# Questions at the Interface: A Minibinder for an Archaeal Hsp20

The target is the heat shock protein Hsp20 from Nitrososphaerota, possibly one domain of it.

Target sequence: MTKDQKPQFKAREAEAKNWVYDLIKGDNQFVFVAEVPGPDDKIMVRLIDGILYVRGSGGFSKEVIIEGSNEMQISDFKYRNGVLTLKIN

The binder is a 94-residue minibinder, and this starting design is our first template: MSKELRRAKRIRNALINHLDGDNAVRQIYKAAGWVNPGLYDENPGEYLYEGAAEILKEDAGIDVDPDDEDAIIAAAKEWLAQTLALIKKLEAQQ

Structure prediction before any mutation:
């Protein structure tokens, strides 16, 4: 195994295993739903080249590949009861 | 146009105007493509300034004190200068 792979990859894999999201594909749009640690003013999201980046409190950081979203934008952001909902179109 | 050039032009468009007061914070988020619900409140909170400083470090390589609004504005202008130079370089490669 490579000796240059320090704890960084281990931390990311652990976070991916414990994170569940739902991606609902509609006609020329997506709805993304996930639990993200808040409060809402500590949540940041961006969509670049088909990759959705989601940051929350406590160092929460996740990346989601959304095929077909390359030319889309995040058009709505809602957060309630620990659940983030994004519209992408 | 290449994805890199398109992204650089979006950064330029976000930073070329409106770098005064609280608007500089909004433009920094826009340049990076980050969305946060507080960006459009009349009085952006202290947390948004901290996020702007983080964006400047991550995306532009510029360290600033989030409590220093003038430094944040100057860093956004420096990021614009970096971006304009990058656009010139990328267009010369076509």
């Amino acid at each position: 195994m490579t000796k240059d792979q320090k704890p960084q990859f281990k931390a990311r894999e652990a976070e991916a295993k414990n994170w569940v999201y739902d991606l609902i594909k509609g006609d020329n749009q997506f709805v993304f739903v996930a639990e993200v640690p808040g409060p809402d003013d500590k949540i940041m999201v961006r969509l670049i080249d088909g990759i959705l980046y989601v940051r929350g409190s406590g160092g929460f950081s996740k990346e989601v590949i959304i095929e077909g979203s390359n030319e889309m934008q995040i058009s709505d952001f809602k957060y309630r009861n620990g659940v983030l909902t994004l519209k992408i179109n | 146009m290449s994805k890199e050039l398109r992204r650089a032009k979006r950064i330029r468009n976000a930073l070329i105007n409106h770098l005064d007061g609280d608007n500089a914070v909004r433009q920094i988020y826009k340049a990076a493509g980050w969305v946060n619900p507080g960006l459009y409140d009349e009085n952006p909170g202290e947390y948004l300034y901290e996020g702007a400083a983080e964006i400047l470090k991550e995306d532009a390589g510029i360290d600033v004190d989030p409590d220093d609004e003038d430094a944040i504005i100057a860093a956004a202008k420096e990021w614009l200068a970096q971006t304009l130079a990058l656009i010139k370089k990328l267009e010369a490669q076509q």

Everything here, poses and effects on binding alike, is computed from how a structure prediction model scored the interface; nothing has been measured.

## Round 1: Y47→F

Y47 sits on the binder's helix 3. In the template it lies against the target's D41 and K42, and its side chain hydrogen-bonds to the backbone of K42. The mutation to phenylalanine keeps the ring and removes the hydroxyl. Tell me what Y47→F does to affinity for the target.

Prediction: it leaves it about unchanged, so the template stays. F47 still rests on D41 and K42, but the hydrogen bond is gone. The likely reading is that this bond adds little here, and that contact with the two target residues is enough.

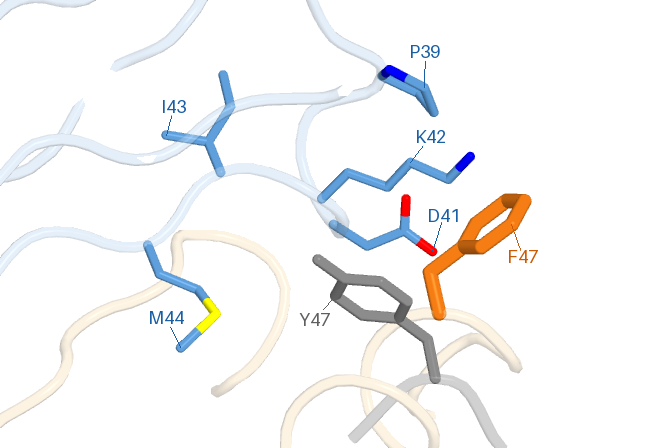
Close-up of Y47→F, with the old side chain in gray, the new one in orange and the target's P39, D41, K42, I43 and M44 in blue. Throughout, dashed lines are the polar contacts of just the one model drawn; some don't hold up in repeat predictions, and the text doesn't count them.

## Round 2: D59→L

Further along helix 3, D59 forms a salt bridge, a pairing of opposite charges, with the target's R46. Leucine is similar in size but carries no charge. Is the D59→L variant worth pursuing for binding?

Prediction: no, it binds far worse, and the template is kept. The model no longer settles on a dependable pose, so there are no new contacts to read. A plausible reason is that leucine cannot answer the positive charge of R46.

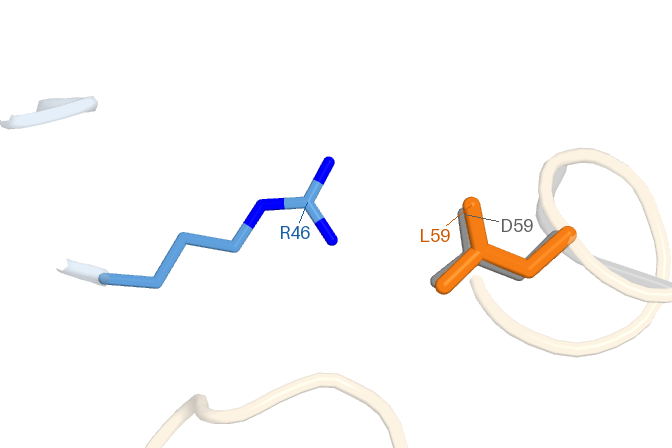
Close-up of D59→L, the variant laid onto the template's pose, with the target's R46.

## Round 3: Y47→W

Back to position 47, where the template's tyrosine touches the target's D41 and K42 and hydrogen-bonds to the K42 backbone. Tryptophan is larger and still aromatic. I'm tempted to drop Y47→W from the panel. Would that mean missing a better binder?

Prediction: no, it binds about the same, and the template stands. W47 keeps its contact with D41 but not with K42, while the binder's V35 gains contact with the target's V45. Position 47 seems to tolerate extra bulk, perhaps because little depends on the exact shape of the side chain.

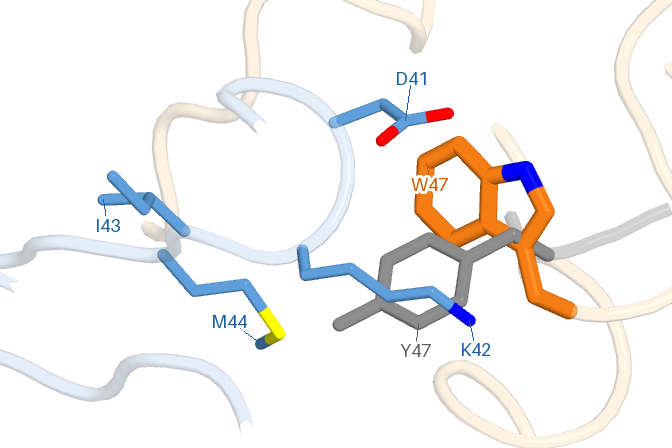
Close-up of Y47→W, with the target's D41, K42, I43 and M44.

## Round 4: W34→F

W34 sits in the loop after helix 2 and touches five target residues: M44, V45, R46, Y53 and R55. Phenylalanine is also aromatic and nonpolar, but smaller. Is the W34→F variant predicted to be the better binder here?

Prediction: no, predicted far worse, so W34 remains in the template. The modelled complex loses its confident placement. Since phenylalanine keeps the aromatic character, the missing size is the likelier problem: a smaller ring may not cover a patch that spans five residues.

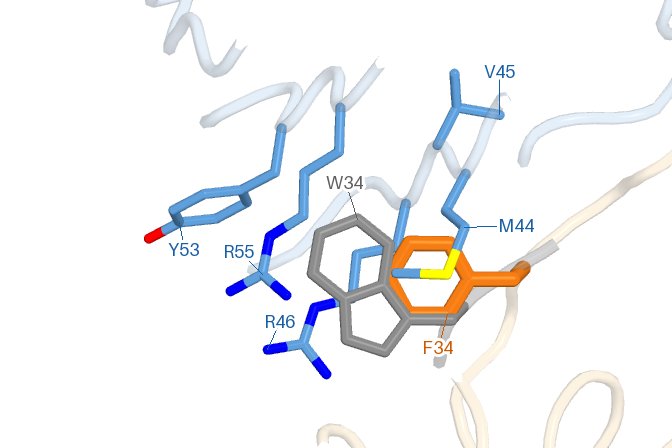
Close-up of W34→F, with the target's M44, V45, R46, Y53 and R55.

## Round 5: Y47→I

Position 47 again. This time the tyrosine that lies on the target's D41 and K42, with its hydrogen bond to the K42 backbone, becomes isoleucine. Both the ring and the hydroxyl go. Say what Y47→I does to the interaction with the target.

Prediction: nothing notable; the interaction holds and the template is unchanged. I47 still touches D41 and K42. It appears that a modest nonpolar side chain can do this job as well as an aromatic one.

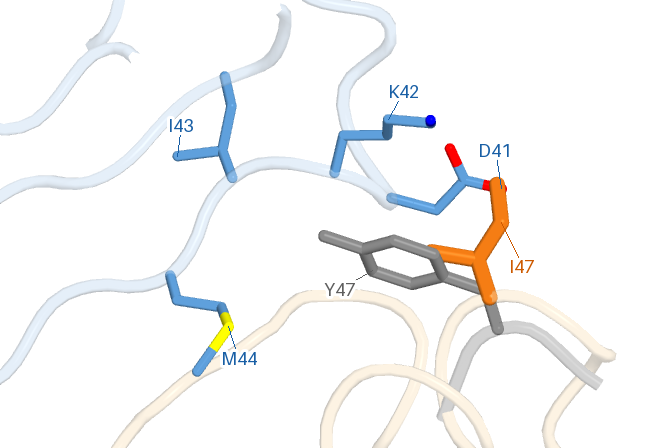
Close-up of Y47→I, with the target's D41, K42, I43 and M44.

## Round 6: R7→Q

On helix 1, the binder's R7 stands close to the target's R46. Two positive charges near each other should repel. Glutamine is polar but neutral, so it removes the clash of charges. Tell me what R7→Q does to affinity for the target.

Prediction: it leaves it about unchanged, and R7 stays. Q7 makes no lasting contact with the target. Elsewhere, the binder's K3 forms a salt bridge with the target's D49, and V35 touches V45. The repulsion was probably mild, since relieving it brings no predicted gain.

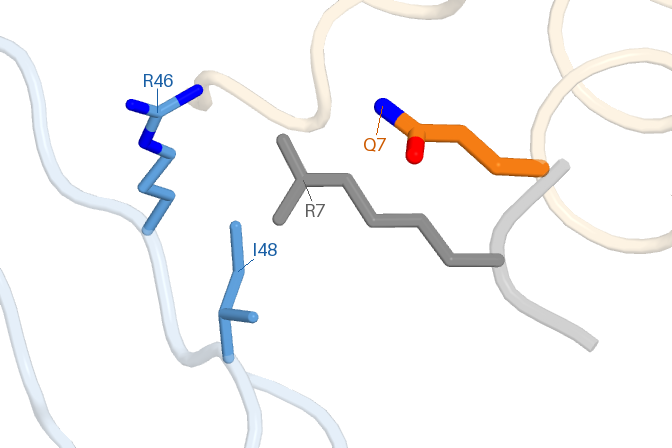
Close-up of R7→Q, with the target's R46 and I48.

## Round 7: V35→Y

V35 follows W34 in the loop. Its backbone hydrogen-bonds to the backbone of the target's V45, while its side chain makes no steady contact in the template. Tyrosine offers a much larger, aromatic side chain. Is the V35→Y variant worth pursuing for binding?

Prediction: yes, it binds far better, and it becomes the new template. The backbone pairing survives, and the Y35 side chain now covers the target's V45 and F77. A large aromatic group suits those nonpolar neighbors, which probably accounts for part of the gain. Other contacts shift too: K3 pairs with D49, Y47 reaches P39, N36 hydrogen-bonds to the backbone of D40 instead of D41, P37 leaves D40, and R7 is no longer close to R46.

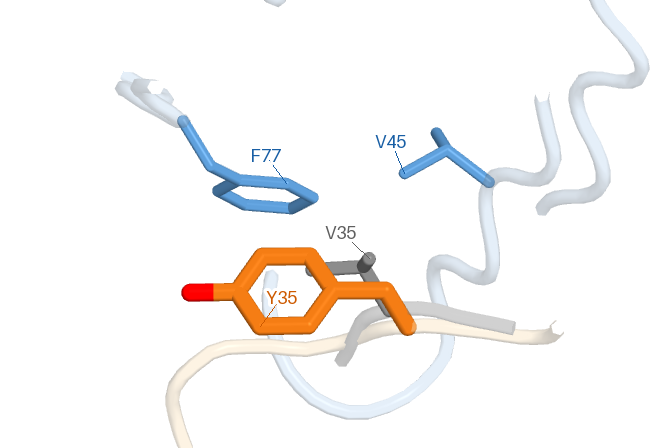
Close-up of V35→Y, with the target's V45 and F77.

## Round 8: W34→Y

With Y35 now in the template, we return to its neighbor. W34 still spans the target's M44, V45, R46, Y53 and R55. Tyrosine is aromatic, smaller than tryptophan, and has a hydroxyl. I'm tempted to drop W34→Y from the panel. Would that mean missing a better binder?

Prediction: no, drop it; binding declines sharply, and W34 is retained. Again the model finds no pose it can trust. As with phenylalanine, being aromatic does not seem to suffice, and the smaller ring is a reasonable suspect.

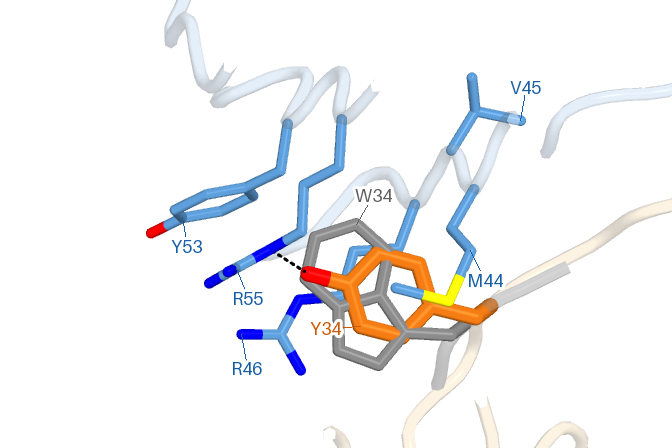
Close-up of W34→Y, with the target's M44, V45, R46, Y53 and R55.

## Round 9: P37→K

P37, at the far end of the same loop, rests on the target's F77. Lysine is long and positively charged, and an acidic target residue, D40, is nearby. Is the P37→K variant predicted to be the better binder here?

Prediction: no, predicted far worse, so P37 stays. K37 does form a salt bridge with D40, and the binder's D59 pairs with R46. But the contact with F77 is lost, as are those of Y47 with P39 and L48 with D41, and R7 is back near R46. A charged side chain is probably a poor replacement for a nonpolar one against F77, whatever it gains at D40.

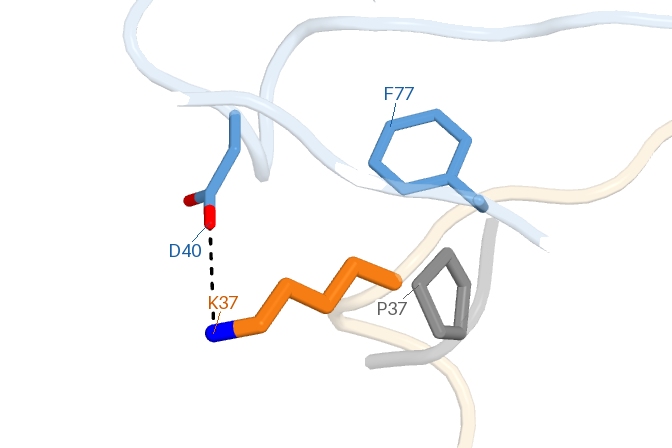
Close-up of P37→K, with the target's D40 and F77.

## Round 10: G33→W

G33 comes just before W34 and makes only slight contact with the target's V45 and R46. Glycine has no side chain beyond a hydrogen, whereas tryptophan has the largest of all. Say what G33→W does to the interaction with the target.

Prediction: it loosens the interaction severely, and the glycine is kept. No reliable pose comes back, so the contacts cannot explain the loss directly. The simplest inference is crowding, with a bulky group placed where the template has almost nothing.

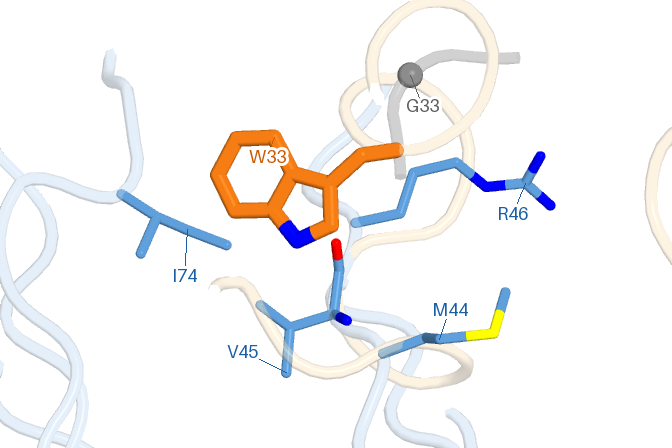
Close-up of G33→W, the variant laid onto the template's pose, with the target's M44, V45, R46 and I74.

## Round 11: E58→Y

On helix 3, E58 forms a salt bridge with the target's R55. Tyrosine is bulkier and neutral, though it could still lie against an arginine. Tell me what E58→Y does to affinity for the target.

Prediction: it lowers it greatly, and E58 remains. The variant has no well-defined placement on the target. One likely factor is the lost negative charge, which leaves R55 without this partner.

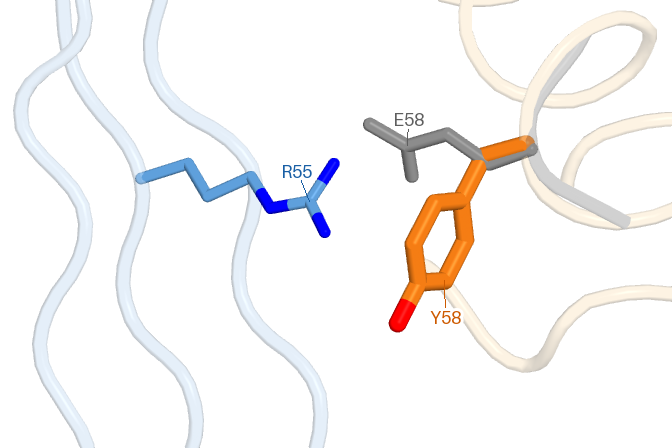
Close-up of E58→Y, the variant laid onto the template's pose, with the target's R55.

## Round 12: Y35→Q

The template's Y35 pairs backbone to backbone with the target's V45 and lays its ring over V45 and F77. Glutamine is smaller and polar, with no ring. Is the Y35→Q variant worth pursuing for binding?

Prediction: no, it binds far worse, and the tyrosine stays. The pairing with V45 persists, and Q35 even gains contact with I74 and a side-chain hydrogen bond to its backbone. N36 and P37 also pick up contacts, with D41 and D40. What disappears is the side chain's cover of V45 and F77, and the new polar contact apparently does not make up for it.

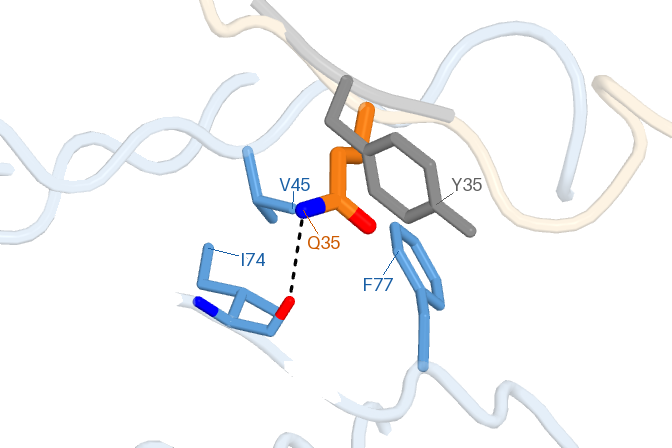
Close-up of Y35→Q, with the target's V45, I74 and F77.

## Round 13: A32→L

A32 closes helix 2, and its backbone hydrogen-bonds to the target's R46. Leucine has a backbone too, so in principle that bond could remain; what changes is the size of the side chain. I'm tempted to drop A32→L from the panel. Would that mean missing a better binder?

Prediction: no, drop it; binding falls a long way, and A32 is kept. The pose becomes uncertain, so the fate of the hydrogen bond is unknown. Extra bulk at a spot held by a small residue is the likeliest cause.

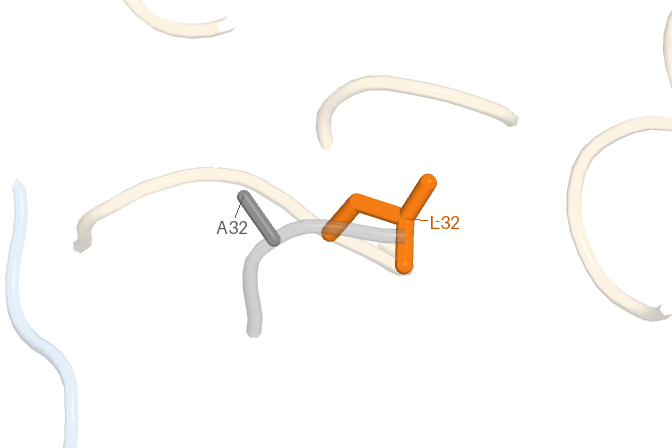
Close-up of A32→L, the variant laid onto the template's pose, with no target residue close enough to be drawn.

## Round 14: W34→R

One more mutation at W34, the residue that covers the target's M44, V45, R46, Y53 and R55. Arginine is long and positively charged, and two of those five residues are arginines themselves. Is the W34→R variant predicted to be the better binder here?

Prediction: no, predicted far worse, and the tryptophan holds its place. The model cannot position this variant with confidence. Arginine gives up the broad nonpolar ring system and probably also brings repulsion from R46 and R55.

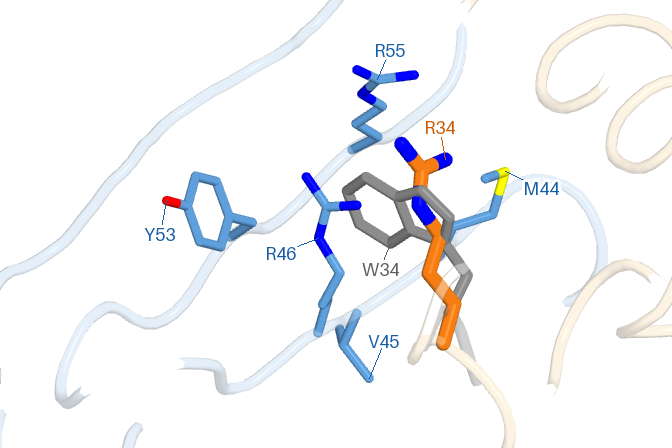
Close-up of W34→R, the variant laid onto the template's pose, with the target's M44, V45, R46, Y53 and R55.

## Round 15: E58→D

E58 pairs with the target's R55. Aspartate carries the same negative charge on a side chain one carbon shorter. Say what E58→D does to the interaction with the target.

Prediction: it loosens it markedly, so the glutamate stays. Yet D58 still forms the salt bridge with R55. The losses are elsewhere: K3 no longer pairs with D49, and I55 leaves M44. The shorter reach may shift how the binder sits, but these contacts do not fully explain so large a drop.

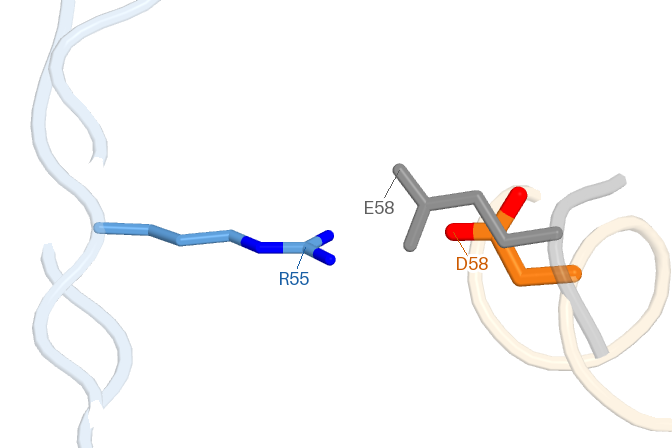
Close-up of E58→D, with the target's R55.

## Round 16: E54→V

One turn earlier on helix 3, E54 also forms a salt bridge with R55 in the template. Valine is smaller, nonpolar and uncharged. Tell me what E54→V does to affinity for the target.

Prediction: it leaves it about the same, and the template does not change. V54 has only a faint contact with R55. This second salt bridge looks dispensable, perhaps because E58 already answers R55's charge.

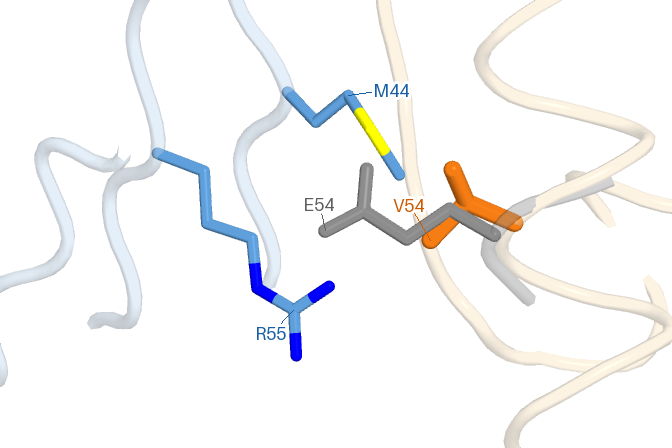
Close-up of E54→V, with the target's M44 and R55.

## Round 17: Y47→D

In the current template, Y47 touches the target's P39, D41 and K42. Aspartate is small and negative, which could suit K42 but not D41. Is the Y47→D variant worth pursuing for binding?

Prediction: not for binding; it's about unchanged, and Y47 stays. D47 keeps contact with D41 and K42 and forms a salt bridge with K42, as does the binder's E50. The attraction to K42 may offset the lost contact with P39 and the nearness of D41.

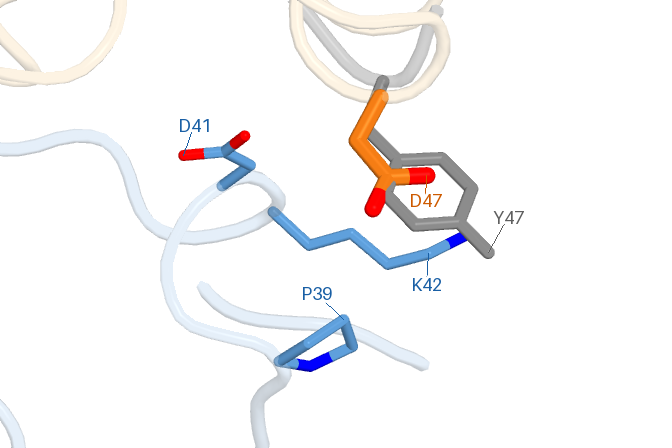
Close-up of Y47→D, with the target's P39, D41 and K42.

## Round 18: E54→K

E54, the salt-bridge partner of the target's R55, now has its charge reversed by a mutation to lysine. I'm tempted to drop E54→K from the panel. Would that mean missing a better binder?

Prediction: no, drop it; binding declines plainly, and E54 is kept. K54 makes no lasting contact with the target. Neutral valine was tolerated here, so the trouble is probably the positive charge near R55 rather than the missing salt bridge.

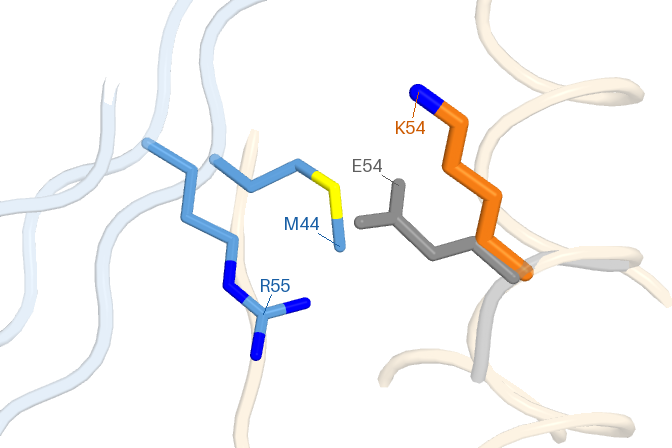
Close-up of E54→K, with the target's M44 and R55.

## Round 19: G51→N

G51 lies on helix 3, between Y47 and I55, and has only slight contact with the target's M44. Asparagine adds a short polar side chain that can form hydrogen bonds. Is the G51→N variant predicted to be the better binder here?

Prediction: yes, predicted better, and it becomes the template. N51 hydrogen-bonds to both the backbone and the side chain of the target's K42, and it also touches M44. A compact polar group seems to fit here, making contacts that glycine has no side chain to make.

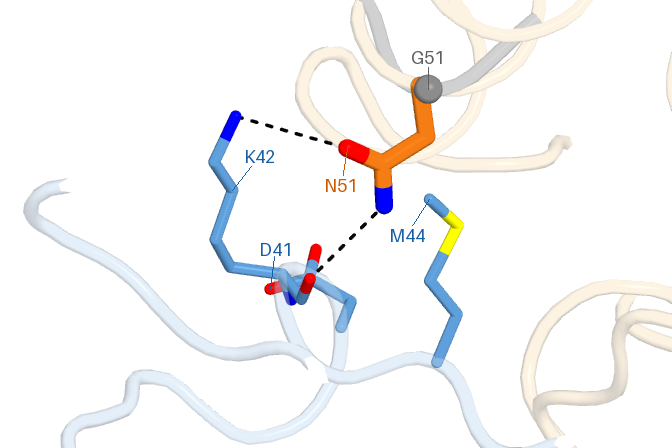
Close-up of G51→N, with the target's D41, K42 and M44.

## Where the template ends up

The best design carries two mutations, V35→Y and G51→N, and is predicted to bind far better than the starting design.

Final design: MSKELRRAKRIRNALINHLDGDNAVRQIYKAAGWYNPGLYDENPGEYLYENAAEILKEDAGIDVDPDDEDAIIAAAKEWLAQTLALIKKLEAQQ

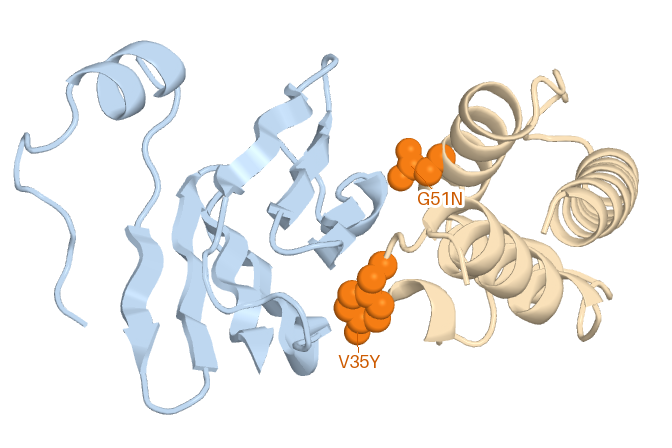
The whole final complex, with the target in pale blue, the binder in pale orange and the side chains that differ from the start as orange spheres.

## What this target wants from a binder

The predictions favor a loop built around W34. It covers the target's M44, V45, R46, Y53 and R55, and phenylalanine, tyrosine and arginine all fail there, so the position seems to need tryptophan's full size and nonpolar surface. Beside it, position 35 favors a large aromatic side chain over V45 and F77; valine does less, and glutamine is far worse than tyrosine. P37 is best left nonpolar against F77, judging by the one replacement tried.

The residues leading into W34 are best kept small. A32 and G33 each failed with a much bulkier side chain, though nothing of intermediate size was tested.

On helix 3, the predictions favor negative charge facing the target's arginines: D59 for R46 and E58 for R55. At 58 the length matters as well, since aspartate keeps the salt bridge and still loses badly. E54 can become neutral, but should not become positive.

Position 51 favors asparagine, which reaches K42 and M44. Position 47 is forgiving: aromatic, aliphatic and acidic side chains all come out about equal, so it is a natural place to make changes for other reasons. R7 can also be made neutral without predicted cost.

What to avoid, then, is shrinking W34, crowding the residues just before it, putting charge against F77, and removing the acids that face R46 and R55. A new salt bridge or hydrogen bond is no guarantee either: P37→K and Y35→Q each gained one and were still predicted to bind far worse.